Student: The target is a sulfurtransferase from Nitrososphaerota: MANKVTSKELRDRKYQYMFVDVREADELEKGKIDGAVHMPLGQLIRKARHDELKDLKRKKICTYCSGGYRGNMAADELNNQGFDAVTIEGGYSAWKDGEETKRDNNSIE

The starting antibody Fv, numbered sequentially along each chain, is: VH: QVQLVQSGAEVKKPGASVKVSCKAFGYTFTSHYIHWVRQAPGQGLEWVGWINPKDGDTKYAQKFQGRVTMTRDTSISTAYMELSRLRSDDTAVYYCARTLSGDSAAPFAVWGQGTMVTVSS VL: DIQMTQSPSSVSASVGDRVTIACRASQDIVYLINWYQQRPGKAPQLLIYAASKLHSGVPSRFSGSGSGTDFTLTINSLQPEDFATYYCQQGLESPLTFGGGTKLEIK

Here is the predicted structure of the unmutated complex.
């Protein structure tokens, strides 16, 4: 069971997290979180289980996918392997909606 | 109630195209992915691809790449799958299915009733 | 591609029996396996996801287990409405492949 964090909370503390995009490569063509490391879900899980991600154990990790399902699975597996991981509630879709909402709120009508 | 309602059965000749529709009810159409899955008579389930109704992005199984096109019309909450250059082994029931959550790999929680497409000379 | 192998291809059982259906993935999928039920003439319905989580409205006589490559679906106290074909599906990576199905026939 992974901790879910809202897009709003993460935007306020963006630099505290290493973002890991667990989508398949072609899904990133329409955007990603700036600075995110791309590691498809299967690759992430296999590397974590084979102790190939040791350098990441000192980091606060935020996994995400398109809508939260894969991101939650990734964070859960990382936490089972001793990492400090959370996931974006609602995934990249919610992240994008938060950017649009922030932009709309700043508009002068 | 969440449901997906598909267009009616089609009979086509080899070489033709078919376009199956899938109208969504009872939820925000753009909030979940729509997958297409087919089932030839007496056979198992075969994944065809998905569409994200929010932005129109798609992914197709390699077997169908170049012959399938998935589209949607958000104004009427409808997804479409078009399969071209039909051949007899495309005879199948074609299902649309909505994901459990807003992720493309989430389980298929809601299914349409299926559309029989028959391809015969 | 990840191949999903189901066994048996068919099974006959009586009401009240305990039935198990196996599914093997060609590579480690952790617990990202889903199970669907398809009654004759109907669309599939989601039963179990993430190996062991029951979908809303699914009776508790259905359960799933396994991790890695070997998974099972269990039906405790088989009921007449459980006559159907059951499919596993991996949810790890595209193409989201299905097993070949297991047809459950009620004696």
């Amino acid at each position: 069971m992974a901790n879910k964090v809202t897009s709003k909370e993460l935007r306020d503390r963006k630099y505290q997290y290493m973002f890991v995009d667990v989508r398949e490569a072609d899904e990133l063509e329409k955007g990603k979180i700036d600075g995110a490391v791309h590691m498809p879900l299967g690759q992430l899980i296999r590397k974590a289980r084979h102790d190939e991600l040791k350098d990441l154990k000192r980091k606060k990790i935020c996994t995400y996918c398109s809508g939260g399902y894969r991101g939650n699975m990734a964070a859960d597996e990382l936490n089972n392997q001793g990492f400090d991981a959370v996931t974006i509630e609602g995934g990249y879709s919610a992240w994008k909606d938060g950017e649009e909402t922030k932009r709309d709120n700043n508009s002068i009508e | 109630q969440v449901q997906l309602v598909q267009s009616g059965a089609e009979v086509k000749k080899p070489g033709a195209s078919v376009k199956v529709s899938c109208k969504a009810f009872g939820y925000t159409f753009t909030s979940h992915y729509i997958h297409w899955v087919r089932q030839a008579p007496g056979q198992g389930l075969e994944w065809v691809g998905w569409i994200n109704p929010k932005d129109g992005d798609t992914k197709y199984a390699q077997k169908f790449q170049g012959r399938v096109t998935m589209t949607r019309d958000t104004s009427i909450s409808t997804a479409y799958m078009e399969l071209s250059r039909l051949r007899s082994d495309d005879t199948a029931v074609y299902y649309c299915a909505r994901t459990l959550s807003g992720d493309s790999a989430a389980p298929f929680a809601v299914w349409g009733q299926g559309t029989m497409v028959t391809v015969s000379s | 591609d990840i191949q999903m192998t189901q066994s048996p291809s068919s099974v006959s059982a009586s009401v009240g029996d305990r039935v198990t259906i196996a599914c093997r993935a060609s590579q480690d999928i952790v617990y990202l396996i889903n199970w669907y039920q398809q009654r004759p003439g109907k669309a599939p319905q989601l039963l179990i996801y993430a190996a062991s989580k029951l979908h809303s409205g699914v009776p508790s006589r259905f359960s799933g287990s396994g991790s890695g490559t070997d998974f099972t679906l269990t039906i405790n106290s088989l009921q007449p409405e459980d006559f159907a074909t059951y499919y596993c599906q991996q949810g790890l990576e595209s193409p989201l492949t299905f097993g070949g199905g297991t047809k459950l026939e009620i004696k």

Tutor: All structures and outcomes here are computed predictions, not measurements, and real binding may differ.

Student: Would heavy K54Q together with light S94N strengthen the binder's grip?

Tutor: No, the predicted grip is far weaker. Heavy Lys54 in CDR-H2 hydrogen-bonds to target Ser93 and forms a salt bridge with target Asp97, while light Ser94 in CDR-L3 hydrogen-bonds to target Glu24. Glutamine lacks lysine's charge, but the variant cannot be placed reliably, and neither mutation can be blamed alone.

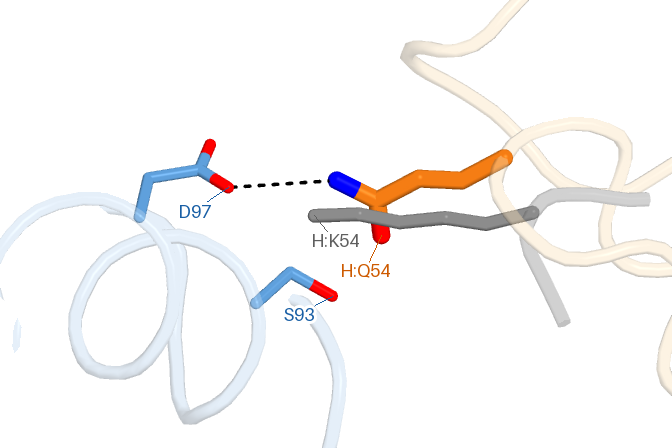
Heavy K54Q near target Ser93 and Asp97, with the old side chain gray, the new one orange and target residues blue. Each close-up shows one of several predicted models, with close polar atoms joined by dashes; only those that persist from model to model count as bonds in the text.

Student: Were the binder to carry heavy S104R, how would it fare?

Tutor: Likely on par with the baseline, still the starting design. In CDR-H3, serine's hydrogen bonds to target Glu27 and Arg70 give way to salt bridges with target Glu24, Asp26 and Glu27. The costs may cancel that gain: arginine sits near the likewise positive target Arg70, and heavy Lys59 loses its bridge to Glu24.

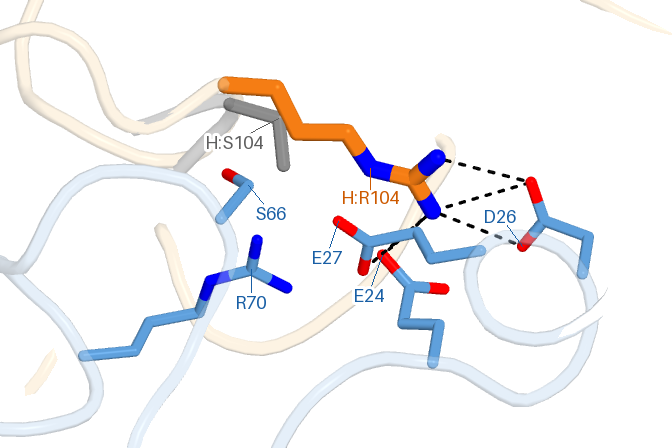
Heavy S104R with target Glu24, Asp26, Glu27, Ser66 and Arg70.

Student: Is binding better after light D28W, or not?

Tutor: It is predicted to be worse. The CDR-L1 aspartate only grazes target Arg46 and Arg49, whereas tryptophan rests against Arg49. A negative charge near these arginines may be worth more than the added bulk.

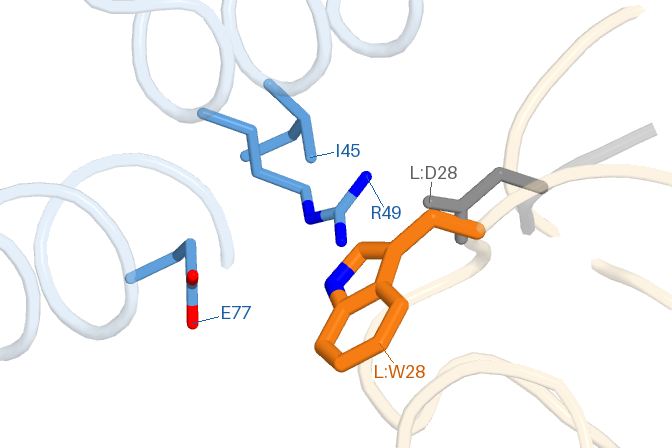
Light D28W with target Ile45, Arg49 and Glu77.

Student: Does light G91A make this a weaker binder?

Tutor: No, a stronger one in the prediction, so it becomes the baseline. Neither residue at this CDR-L3 position keeps lasting contact with the target, so contacts don't explain the gain. Alanine is less flexible than glycine and might steady the loop.

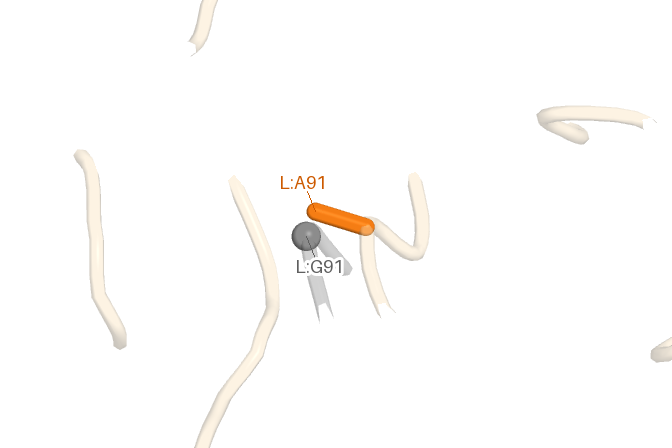
Light G91A, with no target residue close enough to draw.

Student: Is there any benefit from heavy S104P with heavy A105M?

Tutor: Yes, a predicted benefit, and both join the baseline. Proline gives up serine's hydrogen bond to target Arg70 and only skims the surface, while methionine lies against Arg70 as alanine does. Heavy Asp103 also loses a hydrogen bond to target Ser66. A stiffer CDR-H3 or fuller packing may outweigh these losses, but this step cannot separate the two mutations.

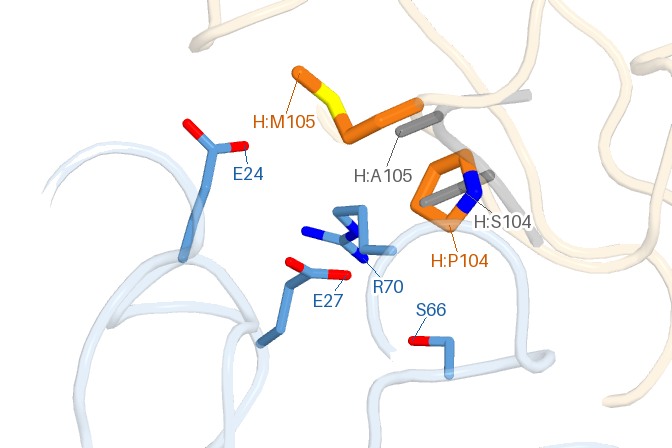
Heavy S104P and A105M with target Glu24, Glu27, Ser66 and Arg70.

Student: How would binding shift with light E93R?

Tutor: It would probably not shift, so the baseline stays. The CDR-L3 glutamate brushes target Glu24, and the arginine ends up near target Arg46. This may simply trade one like-charged neighbour for another.

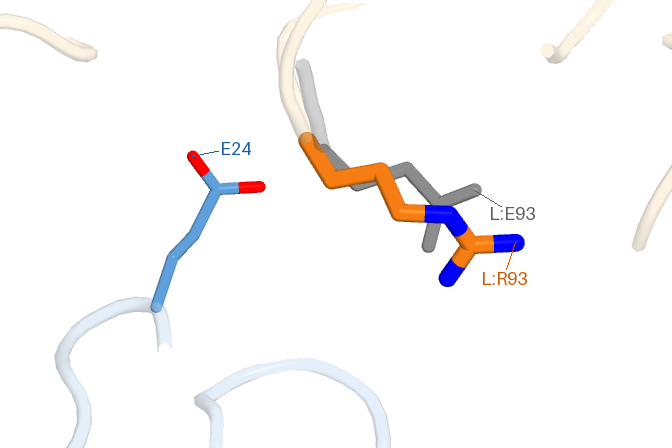
Light E93R with target Glu24.

Student: Would heavy D103E plus light S94N tighten the grip?

Tutor: No, the modelled grip weakens greatly, with no dependable placement on the target. In the baseline, heavy Asp103 of CDR-H3 hydrogen-bonds to the backbone of target Ser66, leans on target Tyr69 and pairs with target Arg70. Glutamate may be too long for that niche, and asparagine may upset light Ser94's bonds to target Glu24. Either or both could be responsible.

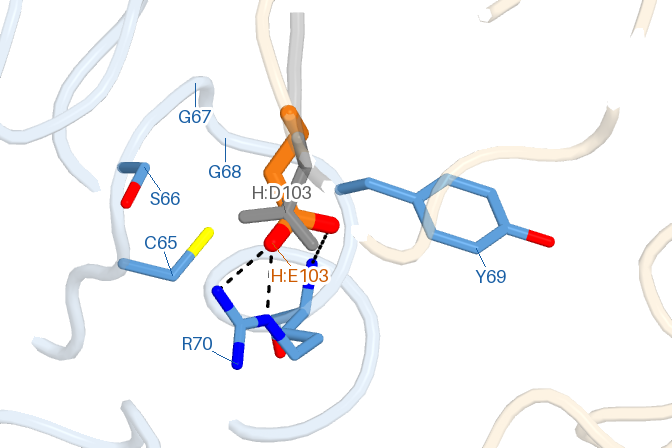
Heavy D103E with the target stretch from Cys65 to Arg70.

Student: How would a binder carrying heavy D103G fare against the baseline?

Tutor: Likely far worse. The salt bridge to target Arg70, the backbone hydrogen bond and the packing all go, leaving a faint touch on target Gly67. Heavy Pro104 now meets Arg70, apparently without compensating. This single mutation points to the aspartate as an anchor.

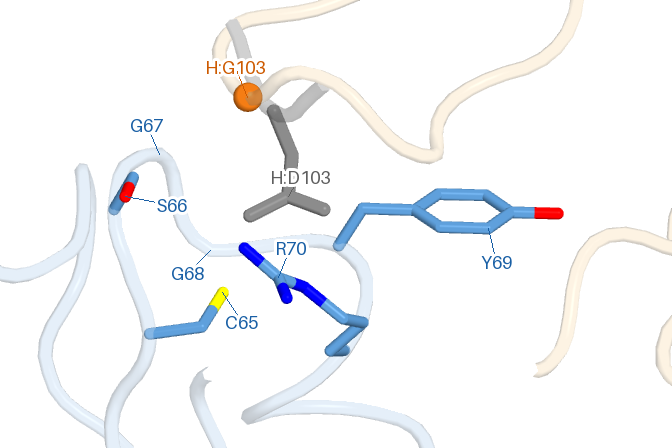
Heavy D103G with the target stretch from Cys65 to Arg70.

Student: Is binding better after heavy G102T and heavy P107L together?

Tutor: No, it is expected to be much worse. In CDR-H3, threonine turns glycine's glancing contact into a hydrogen bond with the backbone of target Gly67, and leucine keeps proline's contact with target Tyr69. Some packing appears elsewhere, while heavy Lys54 loses its bond to target Ser93. These contacts don't explain so large a drop; either mutation might strain the loop.

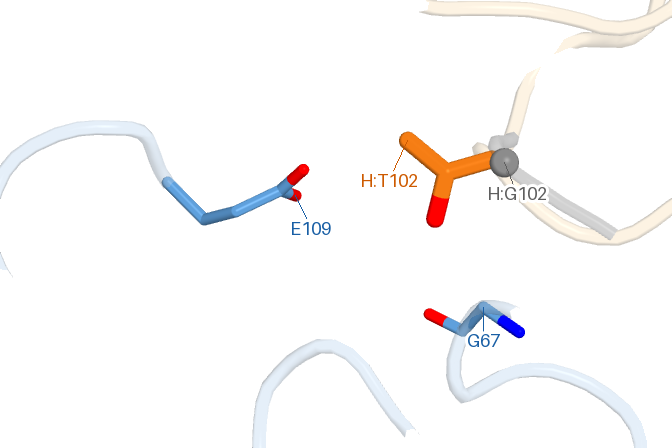
Heavy G102T with target Gly67 and Glu109.

Student: Does heavy M105Y weaken the binder?

Tutor: Yes, predicted binding is weaker. Tyrosine keeps methionine's contact with target Arg70 but also presses on target Glu24, which loses its salt bridge to heavy Lys59 and its hydrogen bonds to light Ser94. Glu24 also ends up near the negative light Glu93. The ring seems to crowd a useful polar network.

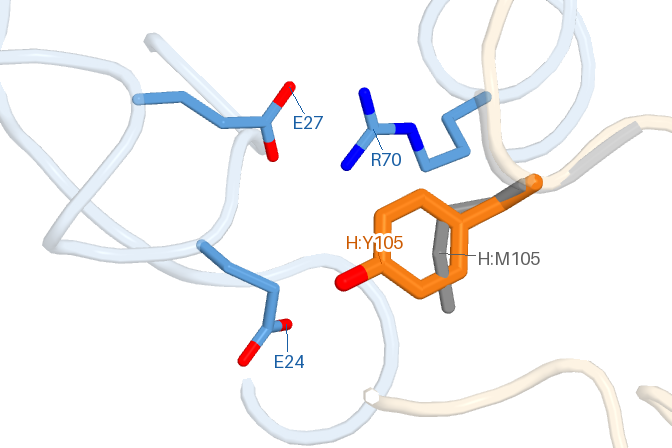
Heavy M105Y with target Glu24, Glu27 and Arg70.

Student: Any binding benefit from light S94Y?

Tutor: None, it's a predicted liability. Serine holds target Glu24 through both backbone and side-chain hydrogen bonds. Tyrosine replaces these with packing against target Glu24 and Glu27. Again heavy Lys59 loses its bridge to Glu24 and light Glu93 comes close, suggesting that this carboxylate needs polar partners more than bulk.

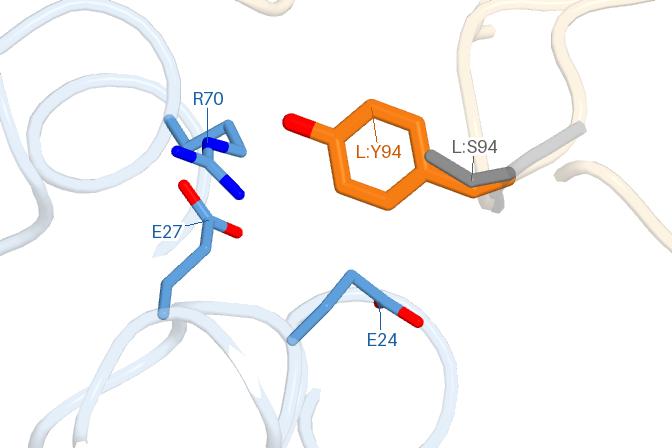
Light S94Y with target Glu24, Glu27 and Arg70.

Student: How would binding shift if the binder took on light L92E?

Tutor: It would probably strengthen, and this becomes the baseline. The CDR-L3 leucine by now hardly reaches target Gly42 and Arg46, whereas glutamate forms a salt bridge with Arg46. Light Asp28 and Val30 also settle against Arg46, and light Tyr31 against target Arg49. The complementary charge may draw the light chain onto this positive helix.

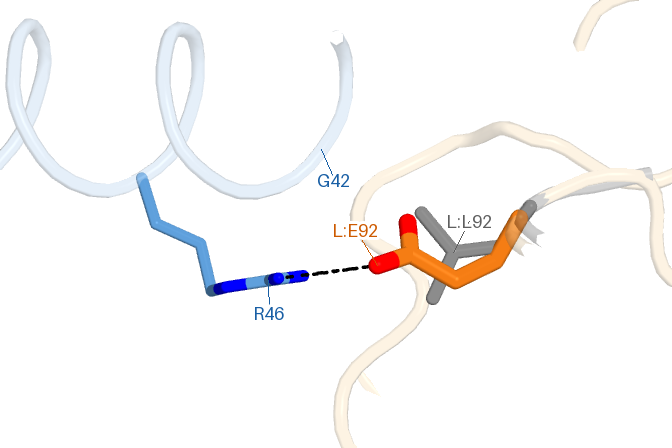
Light L92E with target Gly42 and Arg46.

Student: Would heavy K54R strengthen the hold on the target?

Tutor: No, computed binding stays roughly where it is, and lysine remains. Arginine keeps the salt bridge to target Asp97 but drops the hydrogen bond to target Ser93, and heavy Asp103 loses its packing with target Gly67. The positive charge may matter more here than that hydrogen bond.

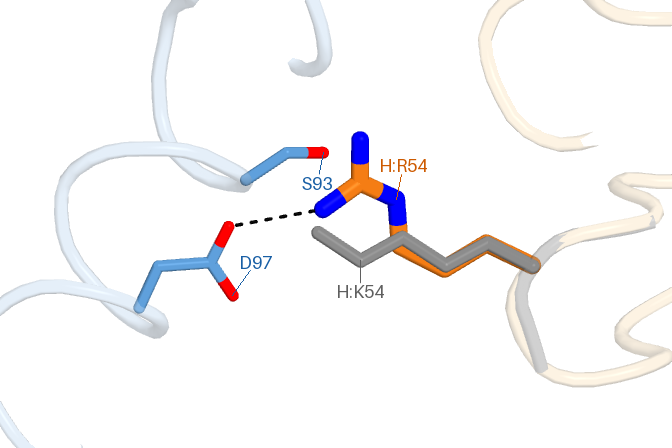
Heavy K54R with target Ser93 and Asp97.

Student: Were the binder to carry light I29D, how would it compare?

Tutor: Likely worse than the baseline. The CDR-L1 isoleucine scarcely meets target Arg46, while aspartate lies against it and forms a salt bridge. Other contacts appear too, but light Asp28 loses its backbone hydrogen bond and packing with Arg46, and light Val30 leaves target Ile45. Isoleucine may support the loop shape that positions its neighbours.

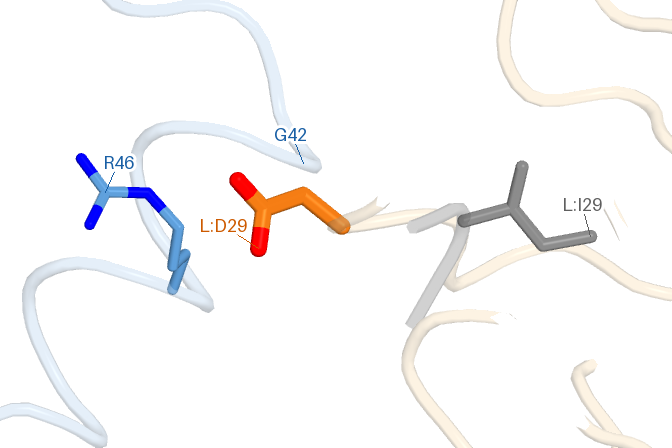
Light I29D with target Gly42 and Arg46.

Student: Is binding better after heavy G102F, or not?

Tutor: Not better; it is predicted to be about the same, so glycine stays. Where glycine makes only marginal contact, phenylalanine nestles against target Gly67 and Ser93 and bonds to Gly67 backbone to backbone. However, heavy Asp103 loses its hydrogen bonds to the backbone of target Ser66 and Gly67, so the trade looks even.

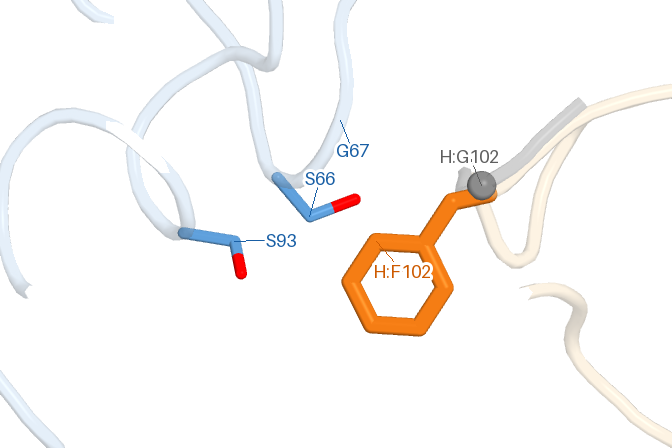
Heavy G102F with target Ser66, Gly67 and Ser93.

Student: Does heavy D103F make this a weaker binder?

Tutor: Yes, far weaker by prediction, and no trustworthy bound arrangement emerges. Phenylalanine's side chain can supply neither aspartate's hydrogen bonds to the backbone of target Ser66 and Gly67 nor its salt bridge with target Arg70. The site appears to need a short, negative side chain.

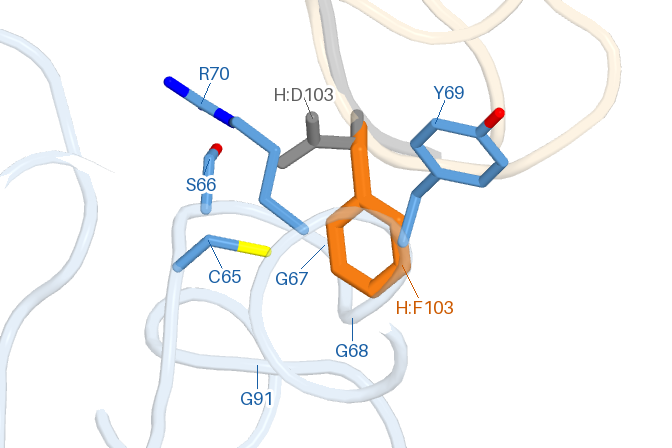
Heavy D103F laid onto the baseline's pose, with target Cys65 through Arg70 and Gly91.

Student: Which design is best overall?

Tutor: The one carrying heavy S104P and A105M with light G91A and L92E. It is predicted to bind far better than the start, with a confidently modelled interface. Its sequence is: VH: QVQLVQSGAEVKKPGASVKVSCKAFGYTFTSHYIHWVRQAPGQGLEWVGWINPKDGDTKYAQKFQGRVTMTRDTSISTAYMELSRLRSDDTAVYYCARTLSGDPMAPFAVWGQGTMVTVSS VL: DIQMTQSPSSVSASVGDRVTIACRASQDIVYLINWYQQRPGKAPQLLIYAASKLHSGVPSRFSGSGSGTDFTLTINSLQPEDFATYYCQQAEESPLTFGGGTKLEIK

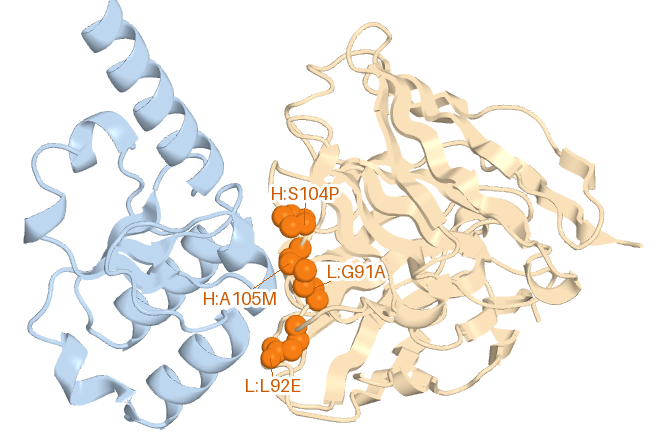
The final complex, with the target pale blue, the binder pale orange and side chains that differ from the start as orange spheres.

Student: So what does this target want from a binder?

Tutor: Above all, the predictions favor aspartate at heavy 103, meeting the target's Ser66 and Gly67 backbone and Arg70. Around it, heavy Ala106 and Pro107 cover target Tyr69, and heavy Pro104 and Met105 help as a pair, with methionine along Arg70.

They also favor matched polar partners: a small hydrogen-bonding serine at light 94 and lysine at heavy 59 for target Glu24, lysine or arginine at heavy 54 for target Asp97, and glutamate at light 92 for target Arg46. Light Val30, Tyr31 and Leu32 supply hydrophobic contact with target Leu41, Ile45 and Met73, and alanine is preferred to glycine at light 91.

They argue against replacing heavy Asp103, combining heavy G102T with P107L, swapping light Ile29 for aspartate, or putting large aromatic rings at light 28, light 94 or heavy 105. A new contact seems to bring little predicted benefit when it displaces good ones nearby.